The target is a ferritin-like domain-containing protein from Burkholderiales.

Target sequence: MAAENQAVRRRQVYAGYQGKENPTEKDRIVHFMQMYRSTEHFNATFILPWIEVSPSEAVRGGLRIVQAREGVHARMMRERLRELGETTFVDVSEERKATQIPFFASPVRSDLEKMDMLVHIFDDLDDFFEPLTTLIDTIKEDLQTREMLRTILEDEYATVKWFLFIHKELSSGSV

Starting minibinder: MLPKSFKKIIRENVERFKELLEKFAKEYGNPDLLELVKYEKETLVEVIDEKIKERGFDSYYAYYISEIIYVLLV

This is the structural model for those sequences.
């Protein structure tokens, strides 16, 4: 039921964007934020059970902040999307939920194993965030959204730098 | 452009990546994703980059590729 509704909503969002020959700035913003919000919302979801099973006070402490940031970002993007006319919101795929939640929620996988997986994708931060920085740089009219995204980007860098830091500490046995 | 890390993940997991392409294309009715199955390991990532350049980073195409990558990480 919920998964089928999300598949329908996802197709609705794609049809709205894909059907346009000359997408407007608003179209580009809405499409990007639908995707980005879905990921931030999901991140806030899978981090909760990770906090519950982590044996490290340092990891638990940092994850609490990361979880809160992801949740606030998702809520703010949802509210902005509503102001821009959206009434439905995309969620991440059922496949992603089925694979990532059990991995991070597992009490038999260490914090180091979980951090290893995450830092694998952050080899080059500027490269990783290029889609977001590109969108921000091309926004000329919706300055409110541009400033929201700039602030979110700053938070994203801080979050990833903490992941890289704690991964290094876990790898050396310091935490 | 796909992040370099995503490109590495695809190259290391080509068969699994193609299986997920088929699953996502069927579920979401997007035949463009199925076209990627035919490309060889050595050219697949380059074709994906070209298609993302054509459609932009804010396209549904880039979104589906990202979703598959996050599944492959686990």
């Amino acid at each position: 039921m919920a998964a089928e509704n999300q598949a329908v909503r996802r197709r609705q969002v794609y049809a709205g964007y894909q059907g346009k020959e000359n997408p407007t700035e608003k179209d580009r913003i809405v499409h990007f934020m639908q995707m980005y919000r879905s990921t931030e919302h999901f991140n806030a979801t899978f981090i909760l059970p990770w906090i519950e099973v982590s044996p490290s006070e340092a990891v638990r402490g940092g994850l609490r902040i990361v979880q809160a940031r992801e949740g606030v970002h998702a809520r703010m993007m949802r509210e902005r999307l509503r102001e821009l006319g959206e009434t439905t919101f995309v969620d991440v795929s059922e496949e992603r939920k089925a694979t990532q939640i059990p991995f991070f929620a597992s009490p038999v996988r260490s914090d180091l194993e979980k951090m290893d997986m995450l830092v694998h994708i952050f080899d080059d931060l500027d490269d990783f965030f290029e889609p977001l920085t590109t969108l921000i740089d091309t926004i000329k009219e919706d300055l409110q959204t541009r400033e929201m995204l700039r602030t979110i980007l700053e938070d994203e860098y801080a979050t990833v730098k903490w992941f890289l830091f704690i991964h290094k500490e876990l790898s050396s046995g310091s935490v | 452009m796909l992040p370099k890390s995503f490109k590495k993940i695809i190259r290391e997991n080509v068969e699994r990546f193609k299986e997920l392409l088929e699953k996502f294309a069927k579920e979401y009715g997007n035949p463009d994703l199925l076209e990627l199955v035919k490309y060889e390991k050595e050219t697949l990532v380059e074709v994906i980059d070209e298609k993302i350049k054509e459609r932009g980073f804010d396209s549904y195409y880039a979104y589906y590729i990202s979703e598959i990558i996050y599944v492959l990480l686990v």

Every binding verdict here rests on predicted structures, so poses and outcomes alike are computed rather than measured.

## Mutant 1: K4F

The binder's Lys4 makes a backbone hydrogen bond to target Asp127. Would K4F hurt the binder's grip? Yes, it is predicted to weaken binding, so the starting design remains the incumbent, the best so far. Phe4 only grazes target Asp123 and Asp127, and probably buries too little to offset the lost bond.

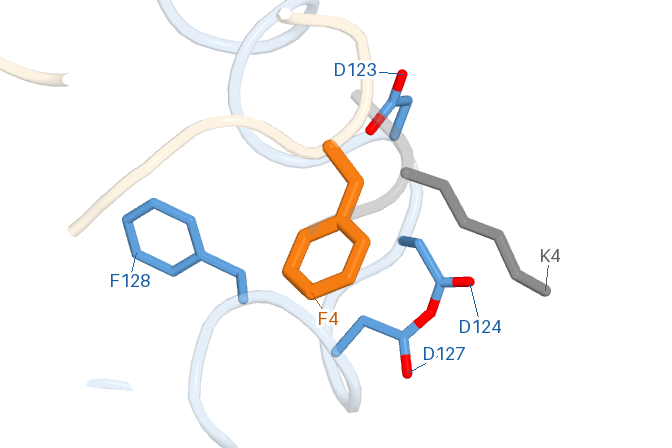
K4F beside target Asp123, Asp127 and Phe128, with the old side chain gray, the new one orange and target residues blue. Throughout, dashed lines are the polar contacts of just the one model drawn; the text goes by what most predictions agree on, which may be fewer bonds.

## Mutant 2: F24L/Y64D

Binder Phe24, in helix 1, rests against target Ser93 and Glu95, while Tyr64, in helix 4, meets target Tyr14. In which direction does F24L/Y64D push predicted binding? Sharply downward. No reliable pose emerges. Losing aromatic surface may be the cause, though neither replacement can be blamed alone.

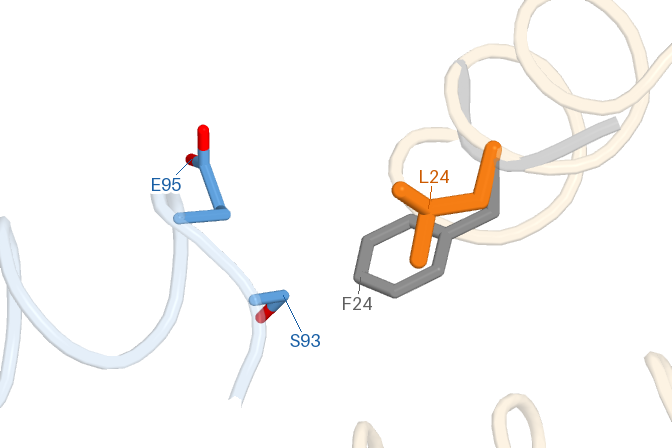
F24L laid onto the earlier design's pose, near target Ser93 and Glu95.

## Mutant 3: D32T/Y63R

Binder Asp32, in helix 2, brushes target Gln18. Binder Tyr63 touches target Tyr14, Met35 and Val90 and hydrogen-bonds to Ser38. Is D32T/Y63R tighter or looser than the incumbent? Neither: predicted affinity is similar, and the incumbent stays.

Thr32 has no lasting contact. Arg63 still lies against target Tyr14 and Met35 and bonds to the Asp91 backbone, so its long chain may partly substitute for the ring.

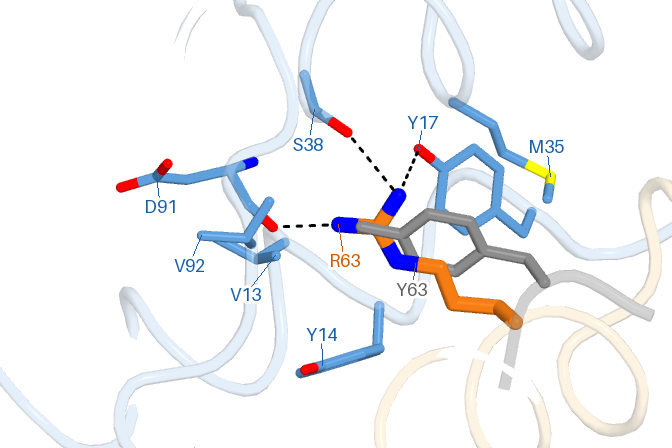
Y63R among target Tyr14, Met35, Ser38 and Asp91.

## Mutant 4: P3F/D58T

In the binder's loops, Pro3 touches target Phe128, and Asp58 hydrogen-bonds to target Tyr17 and His31. Would P3F/D58T loosen the grip? Yes, modelled binding weakens.

Phe3 meets target Asp127 and Phe128, but binder Lys4 and Phe6 lose their hold on those residues. Thr58 trades hydrogen bonds for contact with target Phe32. Either disturbance could be responsible.

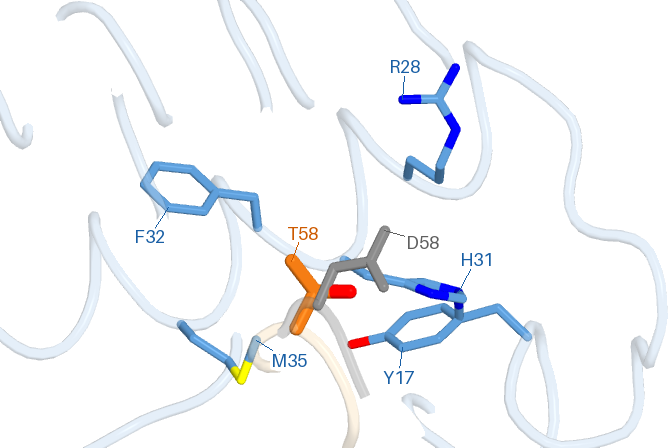
D58T near target Tyr17, His31 and Phe32.

## Mutant 5: F57W/L73A

Binder Phe57, in a loop, sits on target Pro131, and Leu73, in helix 4, touches target Met117 and Ile121. Which way does F57W/L73A move binding? Upward, the prediction says, making this the new incumbent.

Trp57 keeps target Pro131, while Ala73 reaches only Ile121. A broader ring may cover the proline better, or alanine may relieve crowding, but the pair leaves the credit undivided.

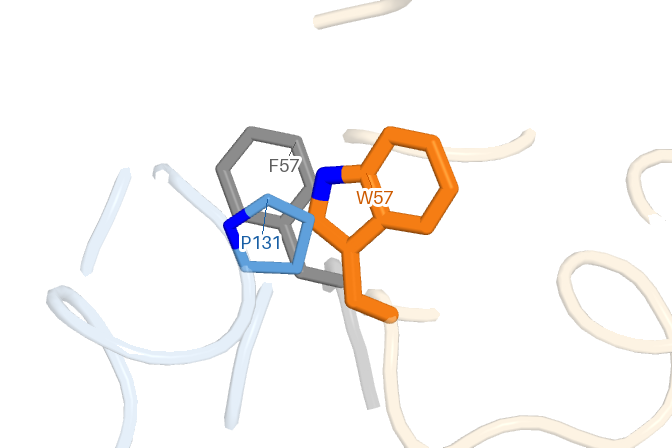
F57W beside target Pro131.

## Mutant 6: E54Y/Y60Q

Binder Glu54, in helix 3, has no consistent target partner, and Tyr60, in helix 4, touches target Gln18. Does E54Y/Y60Q bind more tightly or more loosely? Computed affinity is about level, so neither replacement is kept.

Tyr54 remains unengaged. Gln60 touches target Tyr14 and Gln18 and bonds to the Tyr14 backbone, while binder Tyr63 loses its bond to target Ser38. Gains and losses may cancel.

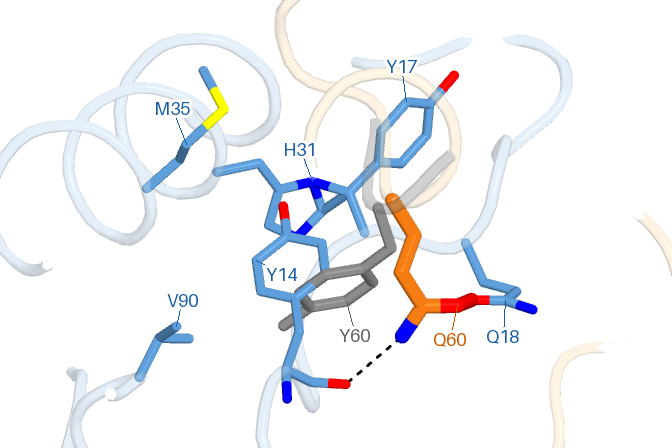
Y60Q near target Tyr14, Tyr17 and Gln18.

## Mutant 7: Y60K/Y63F

Binder Tyr60 leans on target Gln18, while Tyr63 now touches target Met35 and hydrogen-bonds to Ser38 and the Asp91 backbone. Would Y60K/Y63F hurt binding? No, it is expected to improve it, and both replacements carry forward.

Lys60 makes no persistent contact, and Phe63 nestles against target Met35 and Val90. That greasy patch may prefer a ring without a hydroxyl, although Lys60 could also contribute.

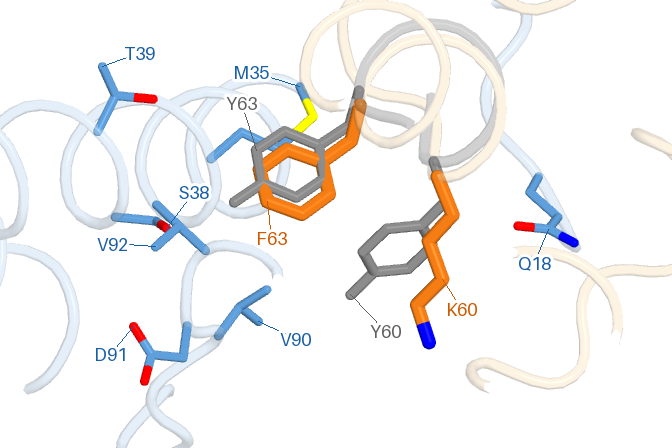
Y60K/Y63F with target Gln18, Met35, Ser38 and Val90.

## Mutant 8: Y28F

In the incumbent's helix 1, Tyr28 touches target Ser93 and hydrogen-bonds to the Glu94 backbone. Where does Y28F send predicted binding? Downward. Phe28 contacts target Arg10, Tyr14 and Ser93, but the bond is gone, suggesting that this hydroxyl earns its place.

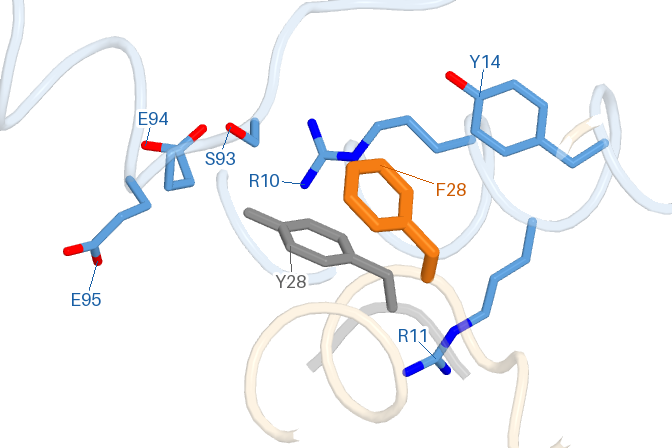
Y28F among target Arg10, Tyr14, Ser93 and Glu94.

## Mutant 9: E54R

Binder Glu54 still lacks a regular partner on the target. Is E54R a tighter or a looser binder? Neither: modelled affinity roughly matches the incumbent, which stands. Arg54 finds no partner either, which probably explains why reversing the charge matters so little.

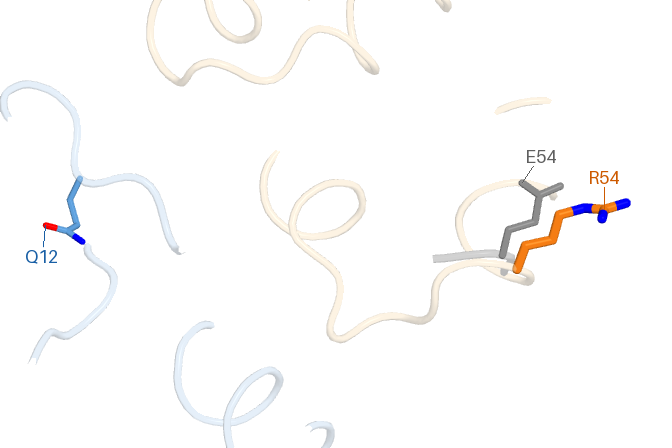
E54R with target Gln12.

## Mutant 10: E67F

Binder Glu67, in helix 4, fits against target Val92 and Ser93, hydrogen-bonds to Ser93's backbone and side chain, and forms a salt bridge with Arg96. Would E67F damage the grip? Yes, predicted binding falls steeply. The mutant has no dependable pose, plausibly because a phenyl ring can supply neither the charge nor the hydrogen bonds.

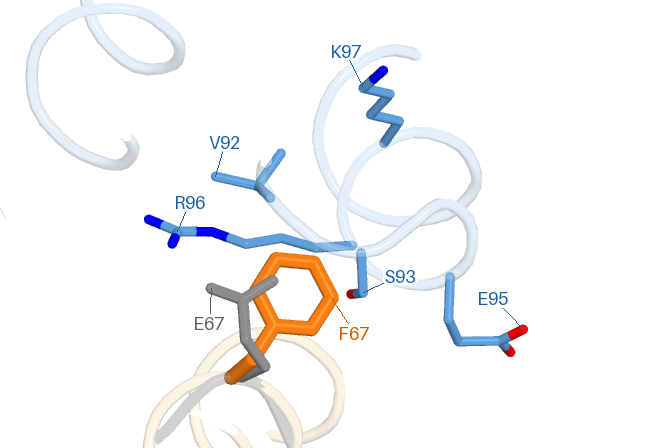
E67F laid onto the earlier design's pose, near target Val92, Ser93 and Arg96.

## Mutant 11: E27K

Binder Glu27, in helix 1, makes no stable contact with the target. In which direction does E27K push binding? Upward in the prediction, and the replacement joins the incumbent.

Lys27 forms a salt bridge with target Glu95. Glu27 approaches that same acid in some earlier mutants, so the likely benefit is repulsion turned into attraction.

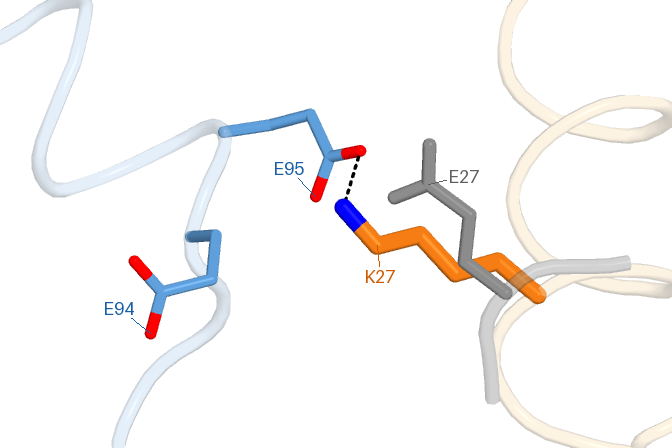
E27K beside target Glu94 and Glu95.

## Mutant 12: K4Q/Y70D

Binder Lys4 has its backbone bond to target Asp127, and Tyr70, in helix 4, lies against target Arg96 and Ile121. Is K4Q/Y70D tighter or looser than the incumbent? Much looser, as modelled.

Gln4 disengages. Asp70 gains a salt bridge with target Arg96 and a backbone bond to Gln100 but leaves Ile121. The charge pair apparently cannot cover the combined losses.

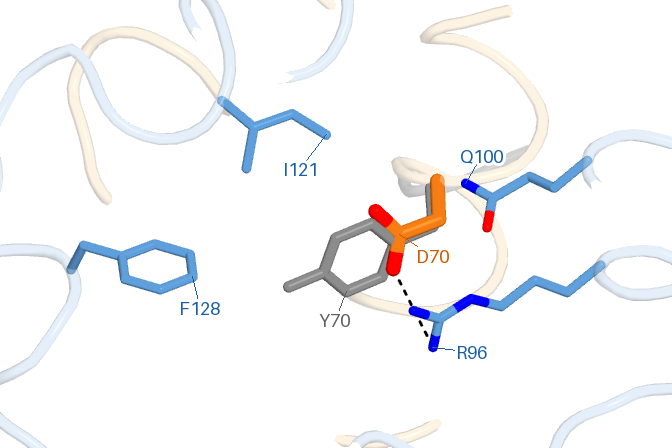
Y70D among target Arg96, Gln100 and Ile121.

## Mutant 13: K4N/A73F

Binder Ala73 touches target Ile121, while Lys4 bonds to target Asp127. Would K4N/A73F weaken the hold? Yes, a large loss is predicted.

Asn4 and Phe73 both preserve those contacts, so the contacts alone don't explain it. The pose shifts, perhaps to accommodate the bulky ring, though Asn4 cannot be cleared.

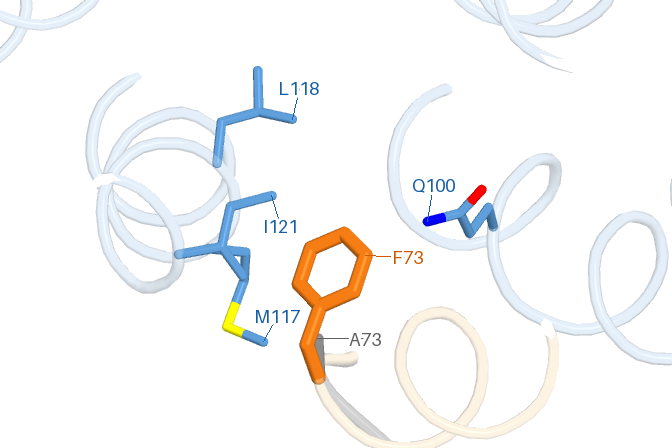
A73F near target Gln100, Met117 and Ile121.

## Mutant 14: F24I/E67L

Binder Phe24 covers target Ser93 and Glu95, and Glu67 makes its polar links to target Ser93 and Arg96. Which way does F24I/E67L take computed binding? Far downward. No trustworthy pose is found. Leucine, like phenylalanine, cannot reproduce the glutamate's bonds, and losing the ring at binder position 24 may add to the damage.

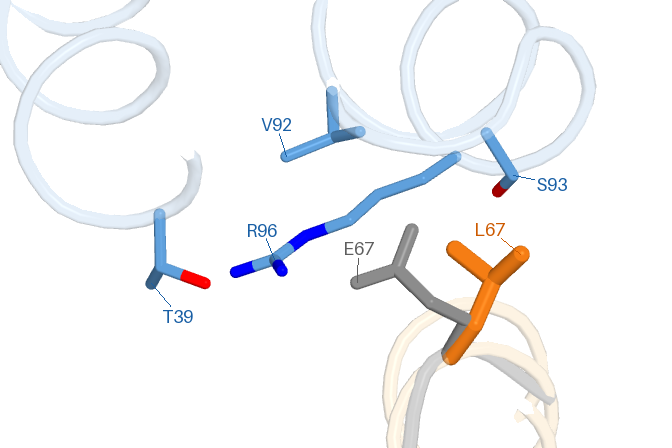
E67L laid onto the earlier design's pose, near target Val92, Ser93 and Arg96.

## Mutant 15: F63Y/E67D

Binder Phe63 rests on target Met35 and Val90, while Glu67 engages target Val92, Ser93 and Arg96. Does F63Y/E67D bind more tightly or more loosely? Far more loosely, by prediction.

Tyr63 retains only target Met35. Asp67 keeps the bonds to target Ser93 and Arg96 but loses Val92, and the binder moves. Earlier incumbents tolerate Tyr63, so suspicion falls on aspartate's shorter reach, though it is not tested alone.

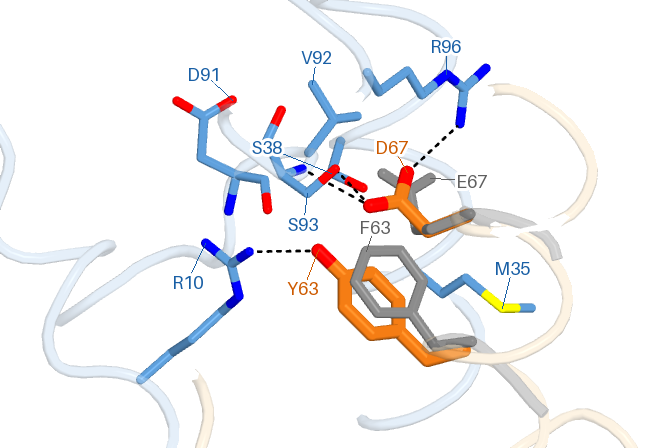
F63Y/E67D with target Met35, Val92, Ser93 and Arg96.

## Mutant 16: F6W

Binder Phe6, early in helix 1, presses against target Phe128. Would F6W hurt the grip? Yes, binding is expected to weaken.

Trp6 exchanges that contact for a hydrogen bond to the backbone of target Ile121. Binder Ser5 finds new partners, while its neighbors Pro3 and Lys4 lose theirs, suggesting that the larger ring unsettles this segment.

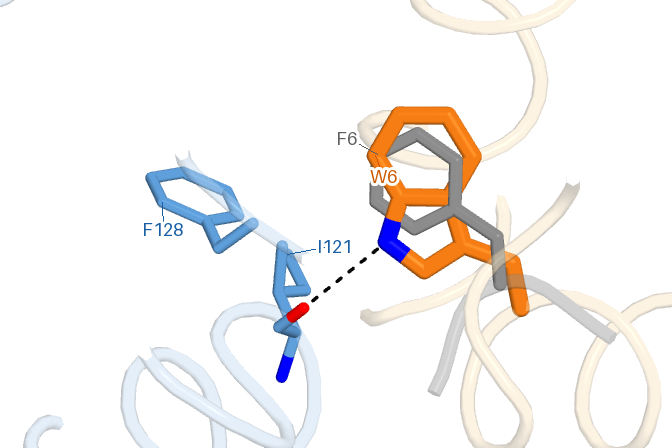
F6W beside target Ile121 and Phe128.

## What this target wants

The best design overall is mutant 11, which carries E27K/F57W/Y60K/Y63F/L73A and is predicted to bind far better than the start, with a confidently modelled interface.

Final sequence: MLPKSFKKIIRENVERFKELLEKFAKKYGNPDLLELVKYEKETLVEVIDEKIKERGWDSKYAFYISEIIYVLAV

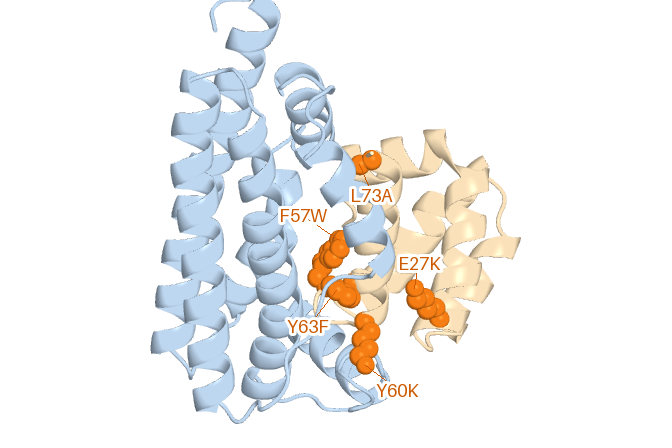
The final complex, with the target pale blue, the binder pale orange and side chains that differ from the start as orange spheres.

The predictions favor a binder built around the target's Val92 to Arg96 stretch. Binder position 67 calls for glutamate, bonded to target Ser93 and Arg96: every mutant with a hydrophobic or shorter residue there fares much worse. On helix 1, they favor lysines at 23 and 27 facing target Glu95, a tyrosine with its hydroxyl at 28, and probably an aromatic ring at 24.

Around that polar center, the favored contacts are largely nonpolar. Binder Phe6 meets target Phe128, Trp57 covers target Pro131, Phe63 sits on target Met35 and Val90, and Tyr70 and a small Ala73 flank target Ile121. Apart from Phe6, the evidence for these comes from paired replacements. Binder Val71 and Val74 also line the interface but are untested, Lys4 is best kept, and position 54 appears tolerant.

The predictions argue against an acid at binder position 27, extra bulk at 6 and possibly 73, and, tentatively, exchanging the tyrosines at 64 or 70 for aspartate. They give no assurance that a new hydrogen bond or salt bridge will pay for lost packing.